# Side-chain changes in a minibinder against a STAS/SEC14 domain-containing protein

The target is a STAS/SEC14 domain-containing protein from Christiangramia.

Target sequence: MTSLKKIELDFANLQFFDEYVISRIKNDVLLEKNNVEILRKMCHDFYGFKKFVYIADRENDYNVNPIIYLTLLERNTLMGIAVVSRVISKLKTANFEKQFSPVAFELFQNLEEAKVWAQSLIHQE

Starting binder sequence: PSDLKKKVENMTLKELVKEIREHPGYSEEQLEIVLKRIKEYVDKHGDAQQRKEMDQFAKSVLEWKRQ

Predicted starting complex, target first:
């Protein structure tokens, strides 16, 4: 499946699909409030009022300040967050982050499972 | 403050985070009460990395309030 749009940011690569965006944060980044505001703006500019899922594909080593989950606006268009990593220790770290999320948050070992979950979350009744 | 301490005494981590999110009007003193409970939870149940992340979190919440 080919992405609809790609955005290169100083700290991340974004690939936008119809119902989900795949985000890959670069090495040695600390995700803080400012980064998340940029990500939120990019997603809002692309999706508008359309429901979507954010997929964090954690290929690289980076850090997250859990404050970012407090500053998430619980807008009606972000339906969930998926974290993808083949590295178990990164999934354990994400499991801790899950406790801070105001929206649905799930962990996956591969990207295709996250995509399936995203579509099911968008189309559930 | 003693009412807040009792309120948050038995909250889960998720509930404690929600308490901060839903009360933007909390004073620094009130925020510190909730943050202390979060720190106690992470000290008991978390690993070294999670404790470091929680220290970052606490500092960031207090900075956010001062803005």
């Amino acid at each position: 499946m080919t992405s609809l749009k790609k955005i290169e940011l100083d700290f991340a690569n974004l690939q936008f699909f119809d119902e989900y965006v795949i985000s890959r944060i670069k090495n040695d980044v600390l995700l803080e409030k400012n980064n998340v505001e940029i990500l939120r703006k990019m997603c809002h500019d692309f999706y508008g009022f359309k429901k979507f899922v954010y997929i964090a594909d954690r290929e690289n080593d980076y850090n997250v300040n859990p404050i970012i989950y407090l500053t998430l606006l619980e807008r009606n268009t972000l339906m969930g967050i998926a974290v993808v990593s083949r590295v178990i220790s990164k999934l354990k770290t994400a499991n801790f982050e899950k406790q801070f999320s105001p929206v649905a948050f799930e962990l996956f070992q591969n990207l295709e499972e996250a995509k399936v979950w995203a579509q099911s979350l968008i189309h559930q009744e | 403050p003693s009412d807040l301490k009792k309120k948050v005494e038995n909250m889960t981590l998720k509930e404690l985070v929600k308490e901060i999110r839903e009360h933007p009007g909390y004073s620094e003193e009130q925020l510190e009460i909730v943050l202390k409970r979060i720190k106690e939870y992470v000290d008991k149940h978390g690993d070294a990395q999670q404790r470091k992340e929680m220290d970052q979190f606490a500092k960031s919440v207090l900075e956010w309030k001062r803005q």

All structures and binding outcomes described here are computed predictions, not measurements.

## Trial 1. Val17 to Leu

The binder carrying Val17 to Leu is predicted to bind less well than the starting sequence, which remains the working design. The change lengthens a nonpolar side chain in the binder's second helix. Neither version can be placed reliably on the target, so contacts cannot explain the difference.

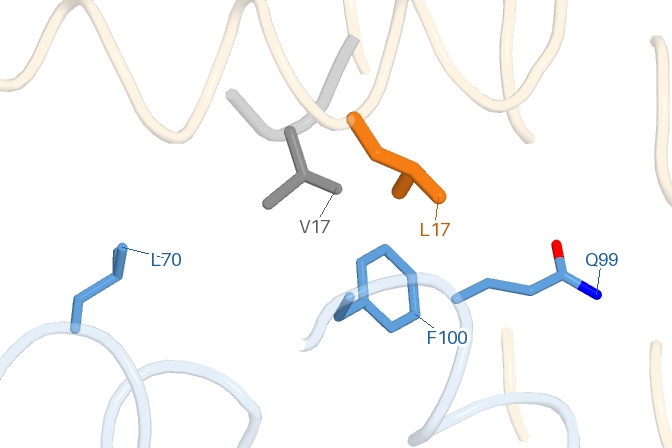
Val17 to Leu is shown with target Leu70, Gln99 and Phe100, with the old side chain in gray, the new one in orange and target residues in blue. In every panel, a dashed line is a polar contact in that particular model; the description keeps to bonds found in a majority of the models.

## Trial 2. Phe57 to Val

As a result of changing Phe57 to Val, predicted affinity decreases. A large aromatic ring in the binder's fourth helix gives way to a small branched group. The loss of nonpolar surface may matter, but the binding arrangement is uncertain both before and after. Phe57 stays.

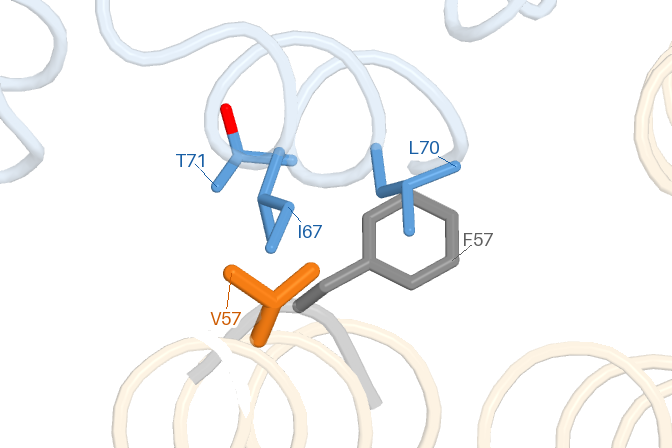
Phe57 to Val is shown with target Ile67, Leu70 and Thr71, with the old binder superimposed on the new pose.

## Trial 3. Ser60 to Ile

With Ser60 changed to Ile, the binder is expected to underperform the working design. This fourth-helix position trades a small hydroxyl-bearing side chain for a bulkier hydrocarbon. Again neither complex is defined well enough to suggest a cause, and the starting sequence is kept.

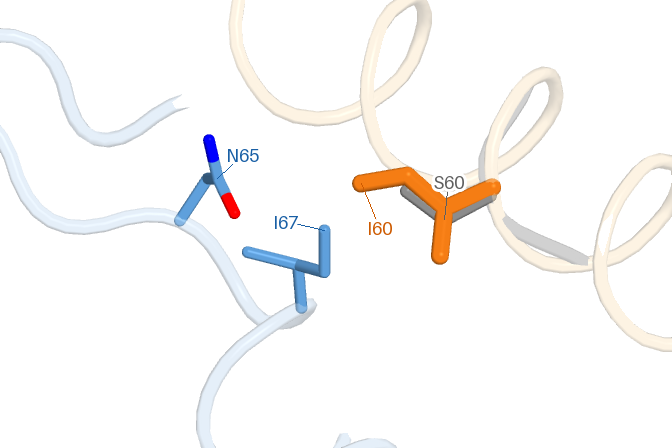
Ser60 to Ile is shown beside target Asn65 and Ile67, with the old binder overlaid on the new pose.

## Trial 4. Glu53 to Tyr

The computed affinity conferred by Glu53 to Tyr far exceeds that of the working design. With glutamate at this fourth-helix position, the binder has no dependable placement; with tyrosine, it takes up a defined one. The ring lies against target Asn63, Val64, Pro66, Thr93, Phe96 and Glu97, and the tyrosine forms hydrogen bonds to Asn63 and the backbone of Val64.

A plausible reading is that this patch, with its proline and phenylalanine rings, suits a large uncharged side chain. Glutamate would be costly to bury there, especially near the negative charge of target Glu97. Tyr53 enters the working design.

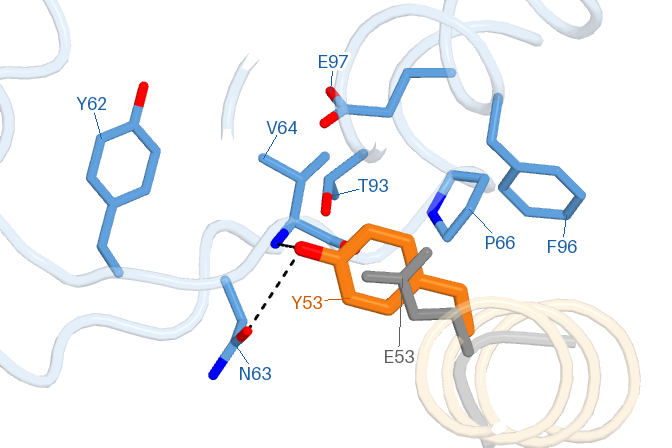
Glu53 to Tyr is shown among target Asn63, Val64, Pro66, Thr93, Phe96 and Glu97.

## Trial 5. Phe57 to Ile

For the Phe57 to Ile variant, binding is expected to fall far below that of the working design. Binder Phe57 rests against target Pro66, Ile67, Leu70 and Phe100, an entirely nonpolar group. With isoleucine, the binder's placement becomes uncertain again. Since isoleucine is also hydrophobic, the reach and flat shape of the ring probably matter. Phe57 is retained.

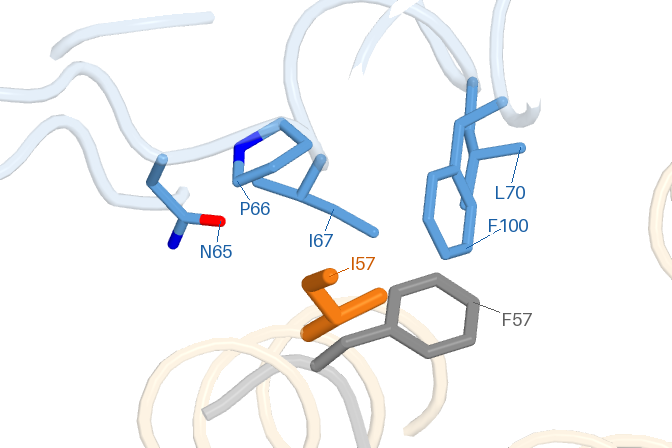
Phe57 to Ile is shown with target Pro66, Ile67, Leu70 and Phe100.

## Trial 6. Phe57 to Tyr

When Phe57 to Tyr is tried, modelled binding drops sharply. The packing against target Pro66, Ile67, Leu70 and Phe100 gives way to a complex too uncertain to interpret. Tyrosine adds only a hydroxyl, which may find neither room nor a hydrogen-bond partner among these residues. The change is set aside.

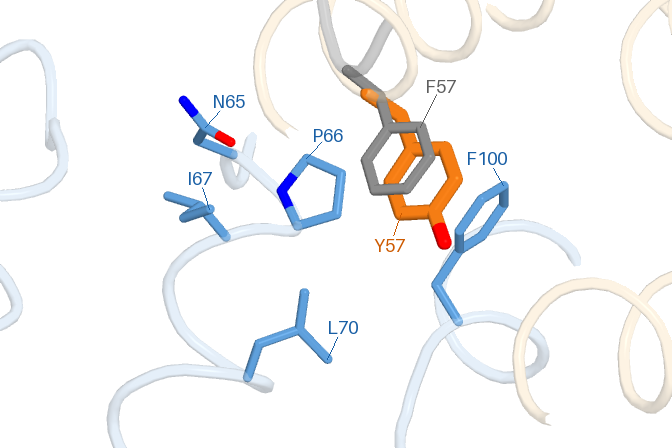
Phe57 to Tyr is shown beside target Pro66, Ile67, Leu70 and Phe100.

## Trial 7. Phe57 to Trp

The binder carrying Phe57 to Trp is predicted to underperform the working design by a wide margin. Where phenylalanine fits the nonpolar patch, tryptophan leaves the binder without a reliable position on the target. Its fused rings may be too large. Together, the replacements suggest a site that selects for shape as well as hydrophobicity, and Phe57 remains.

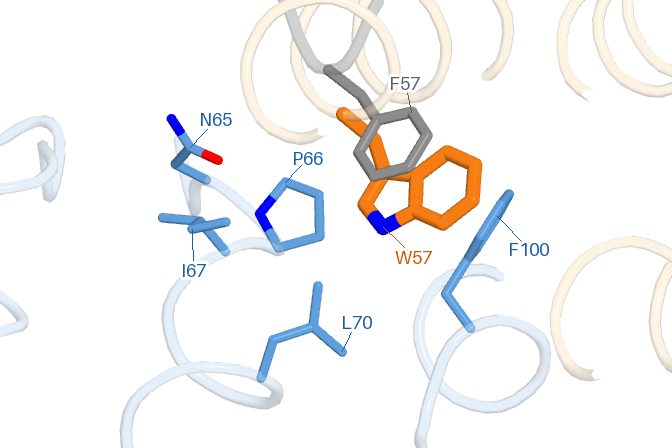
Phe57 to Trp is shown among target Pro66, Ile67, Leu70 and Phe100.

## Trial 8. Lys14 to Asn

Changing Lys14 to Asn lowers predicted affinity. Lys14, in the binder's second helix, only grazes target Gln99, whereas asparagine forms a hydrogen bond to that residue's backbone. Elsewhere, however, binder Gln49 loses its hydrogen bond to target Asn63, and binder Tyr53 loses both its bond to the backbone of target Val64 and its packing against Glu97.

The short asparagine may gain its bond by shifting the binder, at the expense of more useful interactions. Lys14 is kept.

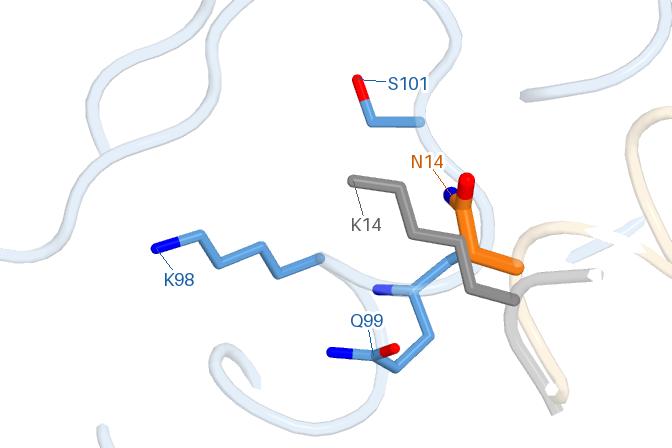
Lys14 to Asn is shown with target Lys98, Gln99 and Ser101.

## Trial 9. Gln56 to Met

With Gln56 changed to Met, the binder is predicted to bind far more strongly than the working design. Gln56, in the fourth helix, uses its backbone to form a hydrogen bond to target Asn65. Methionine instead packs against target Leu30 and Asn65, both in loops.

A nonpolar side chain probably suits the neighborhood of Leu30 better than a polar amide does, and it extends the hydrophobic face formed by binder Tyr53 and Phe57. Met56 joins Tyr53 in the working design.

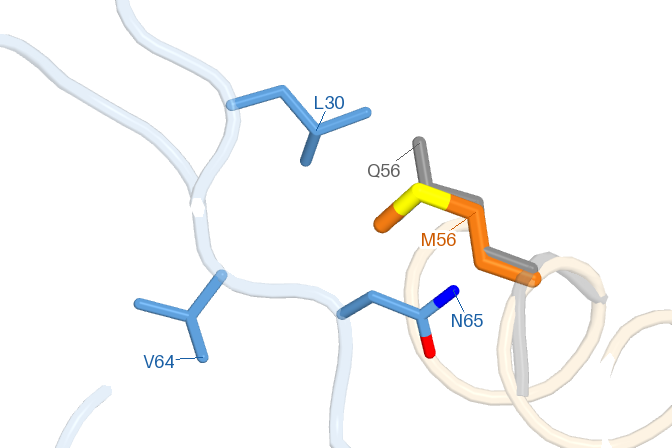
Gln56 to Met is shown beside target Leu30, Val64 and Asn65.

## Trial 10. Ser60 to Asn

The affinity computed for Ser60 to Asn trails far behind that of the working design. Locally little differs, since either residue forms a hydrogen bond to target Asn65 and touches Ile67. The losses lie farther along the helix: binder Gln49 no longer bonds to target Asn63, and binder Tyr53 gives up its packing and backbone hydrogen bond with target Val64.

A larger residue here may push the helix out of position, which would also fit the earlier, less interpretable isoleucine result. Ser60 stays.

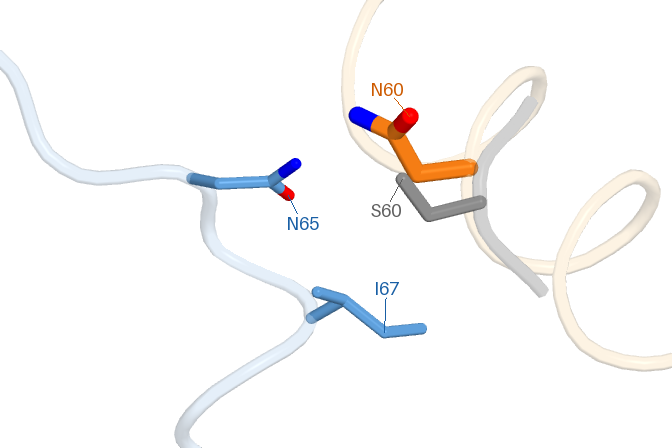
Ser60 to Asn is shown with target Asn65 and Ile67.

## Trial 11. Ile38 to Met

For the Ile38 to Met variant, binding is expected to increase relative to the working design. Ile38, in the binder's third helix, makes no consistent contact with the target, but methionine reaches target Phe100. Its longer, unbranched chain probably closes a gap beside that ring, and sulfur generally packs well against aromatic groups. Met38 is carried forward with Tyr53 and Met56.

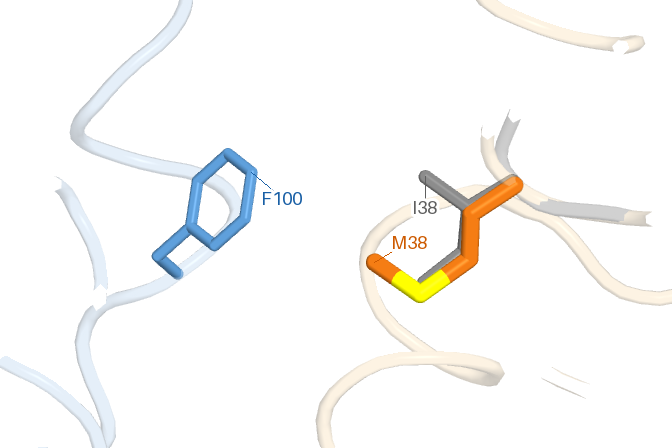
Ile38 to Met is shown beside target Phe100.

## Trial 12. Tyr53 to Met

When Tyr53 to Met is tried, modelled binding holds about steady. Methionine preserves the packing against target Pro66, Thr93, Phe96 and Glu97, but lacks tyrosine's contacts with Asn63 and Val64, including the hydrogen bonds. This suggests that covering the patch with a sizeable, largely nonpolar side chain matters more than those bonds. With no clear gain, the working design keeps Tyr53.

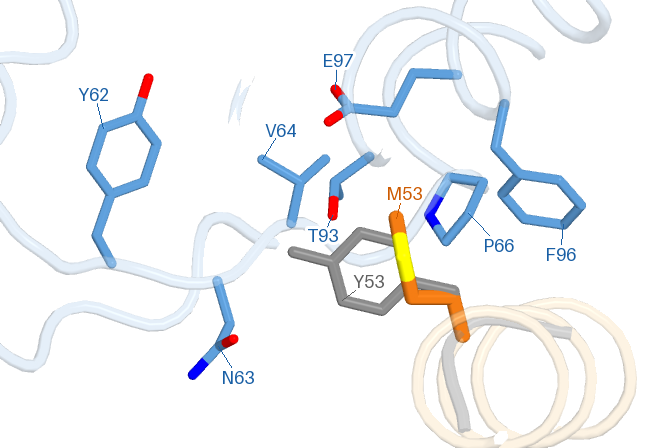
Tyr53 to Met is shown among target Asn63, Val64, Pro66, Thr93, Phe96 and Glu97.

## Trial 13. Gln50 to Asp

The binder carrying Gln50 to Asp roughly matches the working design in predicted binding. Both side chains lie against target Phe96 from the binder's fourth helix. The contact survives a shorter chain and a negative charge, so it seems to ask little of this residue's exact chemistry. Gln50 is retained.

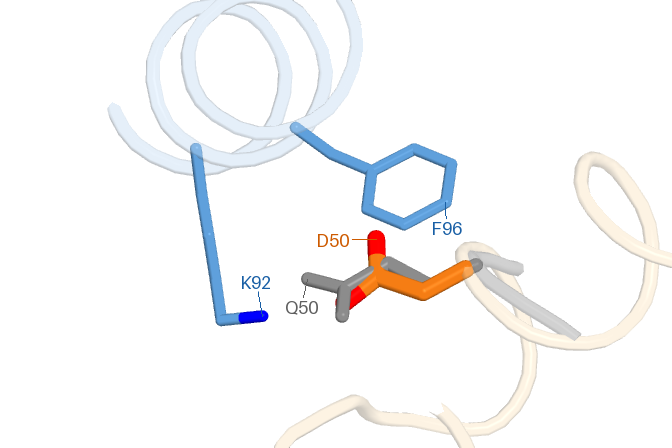
Gln50 to Asp is shown with target Lys92 and Phe96.

## Trial 14. Phe57 to Val

As a result of changing Phe57 to Val, now alongside Met38, Tyr53 and Met56, predicted affinity falls steeply. In this working design, Phe57 contacts target Pro66, Ile67 and Phe100. Valine still meets Pro66 and Phe100 but misses Ile67. Binder Val17 gains contact with target Leu70, while the salt bridge between binder Asp47 and target Lys92 disappears.

Valine probably underfills the site and lets the binder settle differently, consistent with a need for phenylalanine's shape. Phe57 stays.

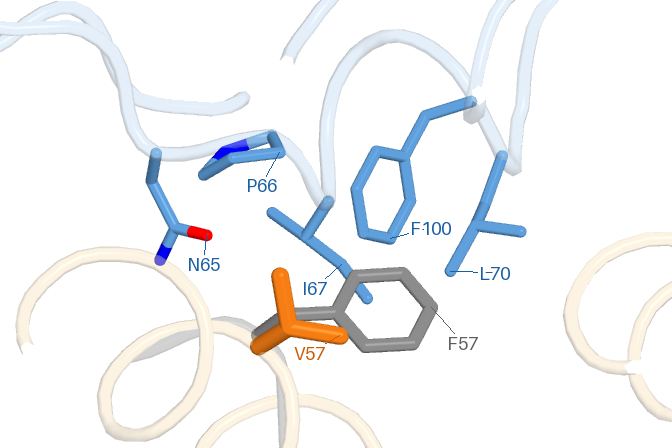
Phe57 to Val is shown with target Pro66, Ile67, Leu70 and Phe100.

## Trial 15. Met56 to Leu

With Met56 changed to Leu, the binder is expected to bind about as well as the working design. Methionine packs against target Leu30 and Asn65, whereas leucine only brushes them. Close packing therefore seems not to be the whole explanation for methionine's advantage over glutamine; the nonpolar character it shares with leucine may count for more. Met56 is kept.

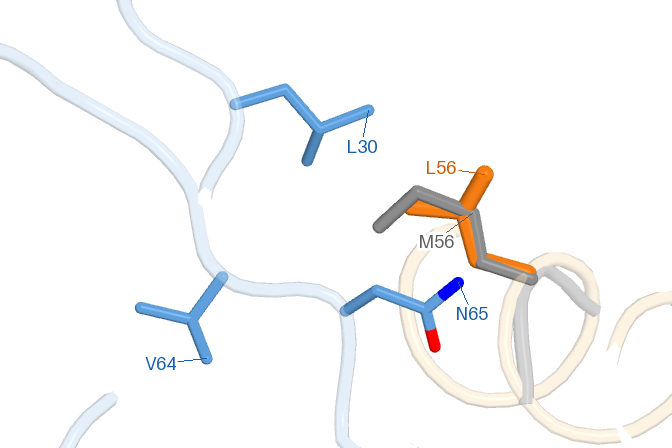
Met56 to Leu is shown beside target Leu30, Val64 and Asn65.

## Trial 16. Lys14 to Gln

The predicted affinity with Lys14 to Gln about equals that of the working design. Each residue makes only glancing contact with target Gln99. The positive charge thus appears dispensable, and the setback with asparagine more likely reflects that residue's geometry. Lys14 remains.

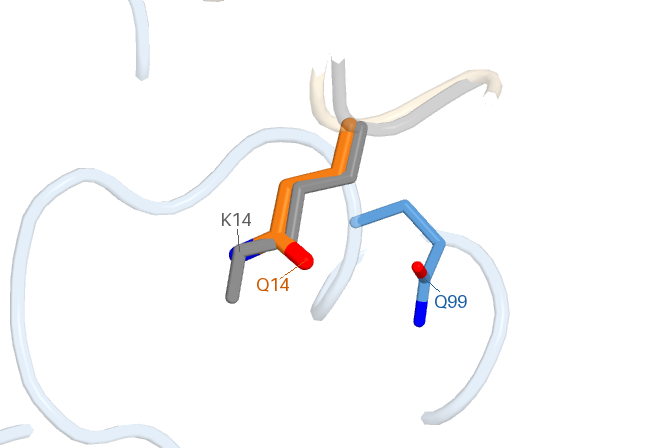
Lys14 to Gln is shown with target Gln99.

## Trial 17. Arg21 to Glu

For the Arg21 to Glu variant, binding is expected to decrease greatly relative to the working design. Arg21, in the binder's second helix, lies against target Leu70 and Pro102 and donates a hydrogen bond to the backbone of Phe100. Glutamate keeps that packing and also touches target Leu73, but loses the bond. Binder Asp47 also loses its salt bridge to target Lys92, and binder Tyr53 its packing against target Val64.

A carboxylate cannot donate a hydrogen bond to a backbone carbonyl, and losing this anchor may loosen the wider interface. Arg21 is retained.

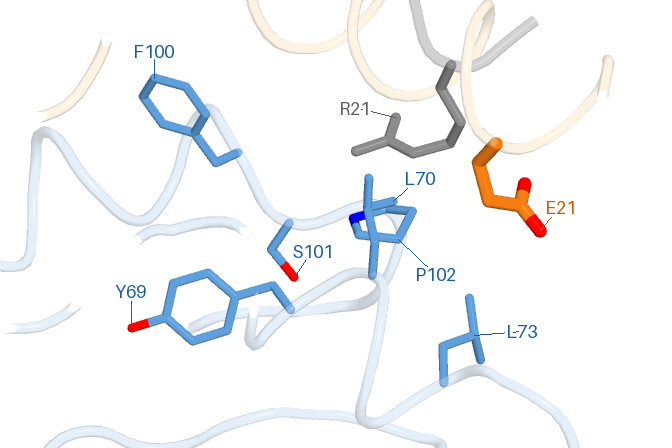
Arg21 to Glu is shown among target Leu70, Leu73, Phe100 and Pro102.

## What this target wants from a binder

The best design in the series combines Ile38 to Met, Glu53 to Tyr and Gln56 to Met. It is predicted to bind far better than the starting sequence, with a confidently modelled interface.

Final binder sequence: PSDLKKKVENMTLKELVKEIREHPGYSEEQLEIVLKRMKEYVDKHGDAQQRKYMDMFAKSVLEWKRQ

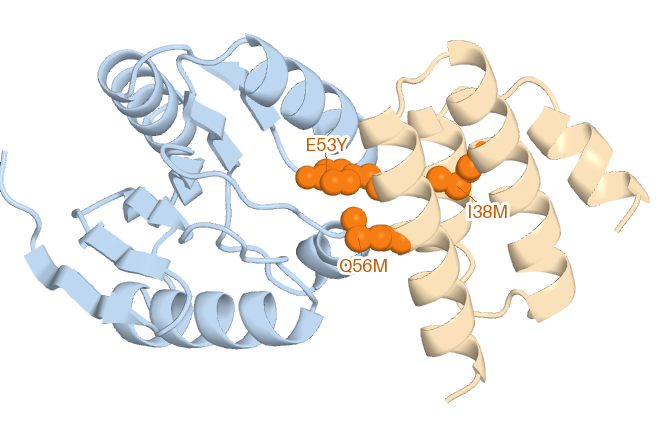
The final complex is shown with the target in pale blue, the binder in pale orange and the side chains that differ from the start as orange spheres.

The predictions favor a binder that covers the target's nonpolar surface around Pro66, Ile67, Leu70, Phe96 and Phe100, chiefly with its fourth helix. On that helix they favor a large uncharged residue at 53 (Tyr or Met), a nonpolar one at 56 (Met or Leu), phenylalanine at 57 and a small serine at 60. From the neighboring helices, methionine at 38 reaches target Phe100, and arginine at 21 bonds to its backbone.

Binder Leu13, Val17, Ile20, Val42 and Trp64 complete the modelled nonpolar contact, while Asp47 and Gln49 make polar links to target Lys92 and Asn63. There is some latitude at binder position 14 (Lys or Gln) and position 50 (Gln or Asp).

The predictions disfavor glutamate at binder positions 21 and 53, glutamine at 56, bulkier residues at 60 and every tested replacement of Phe57. Leucine at 17 also fares worse, though it is tested only in a binder of uncertain placement. Finally, as asparagine at 14 illustrates, they disfavor a new local hydrogen bond that comes with lost contacts elsewhere.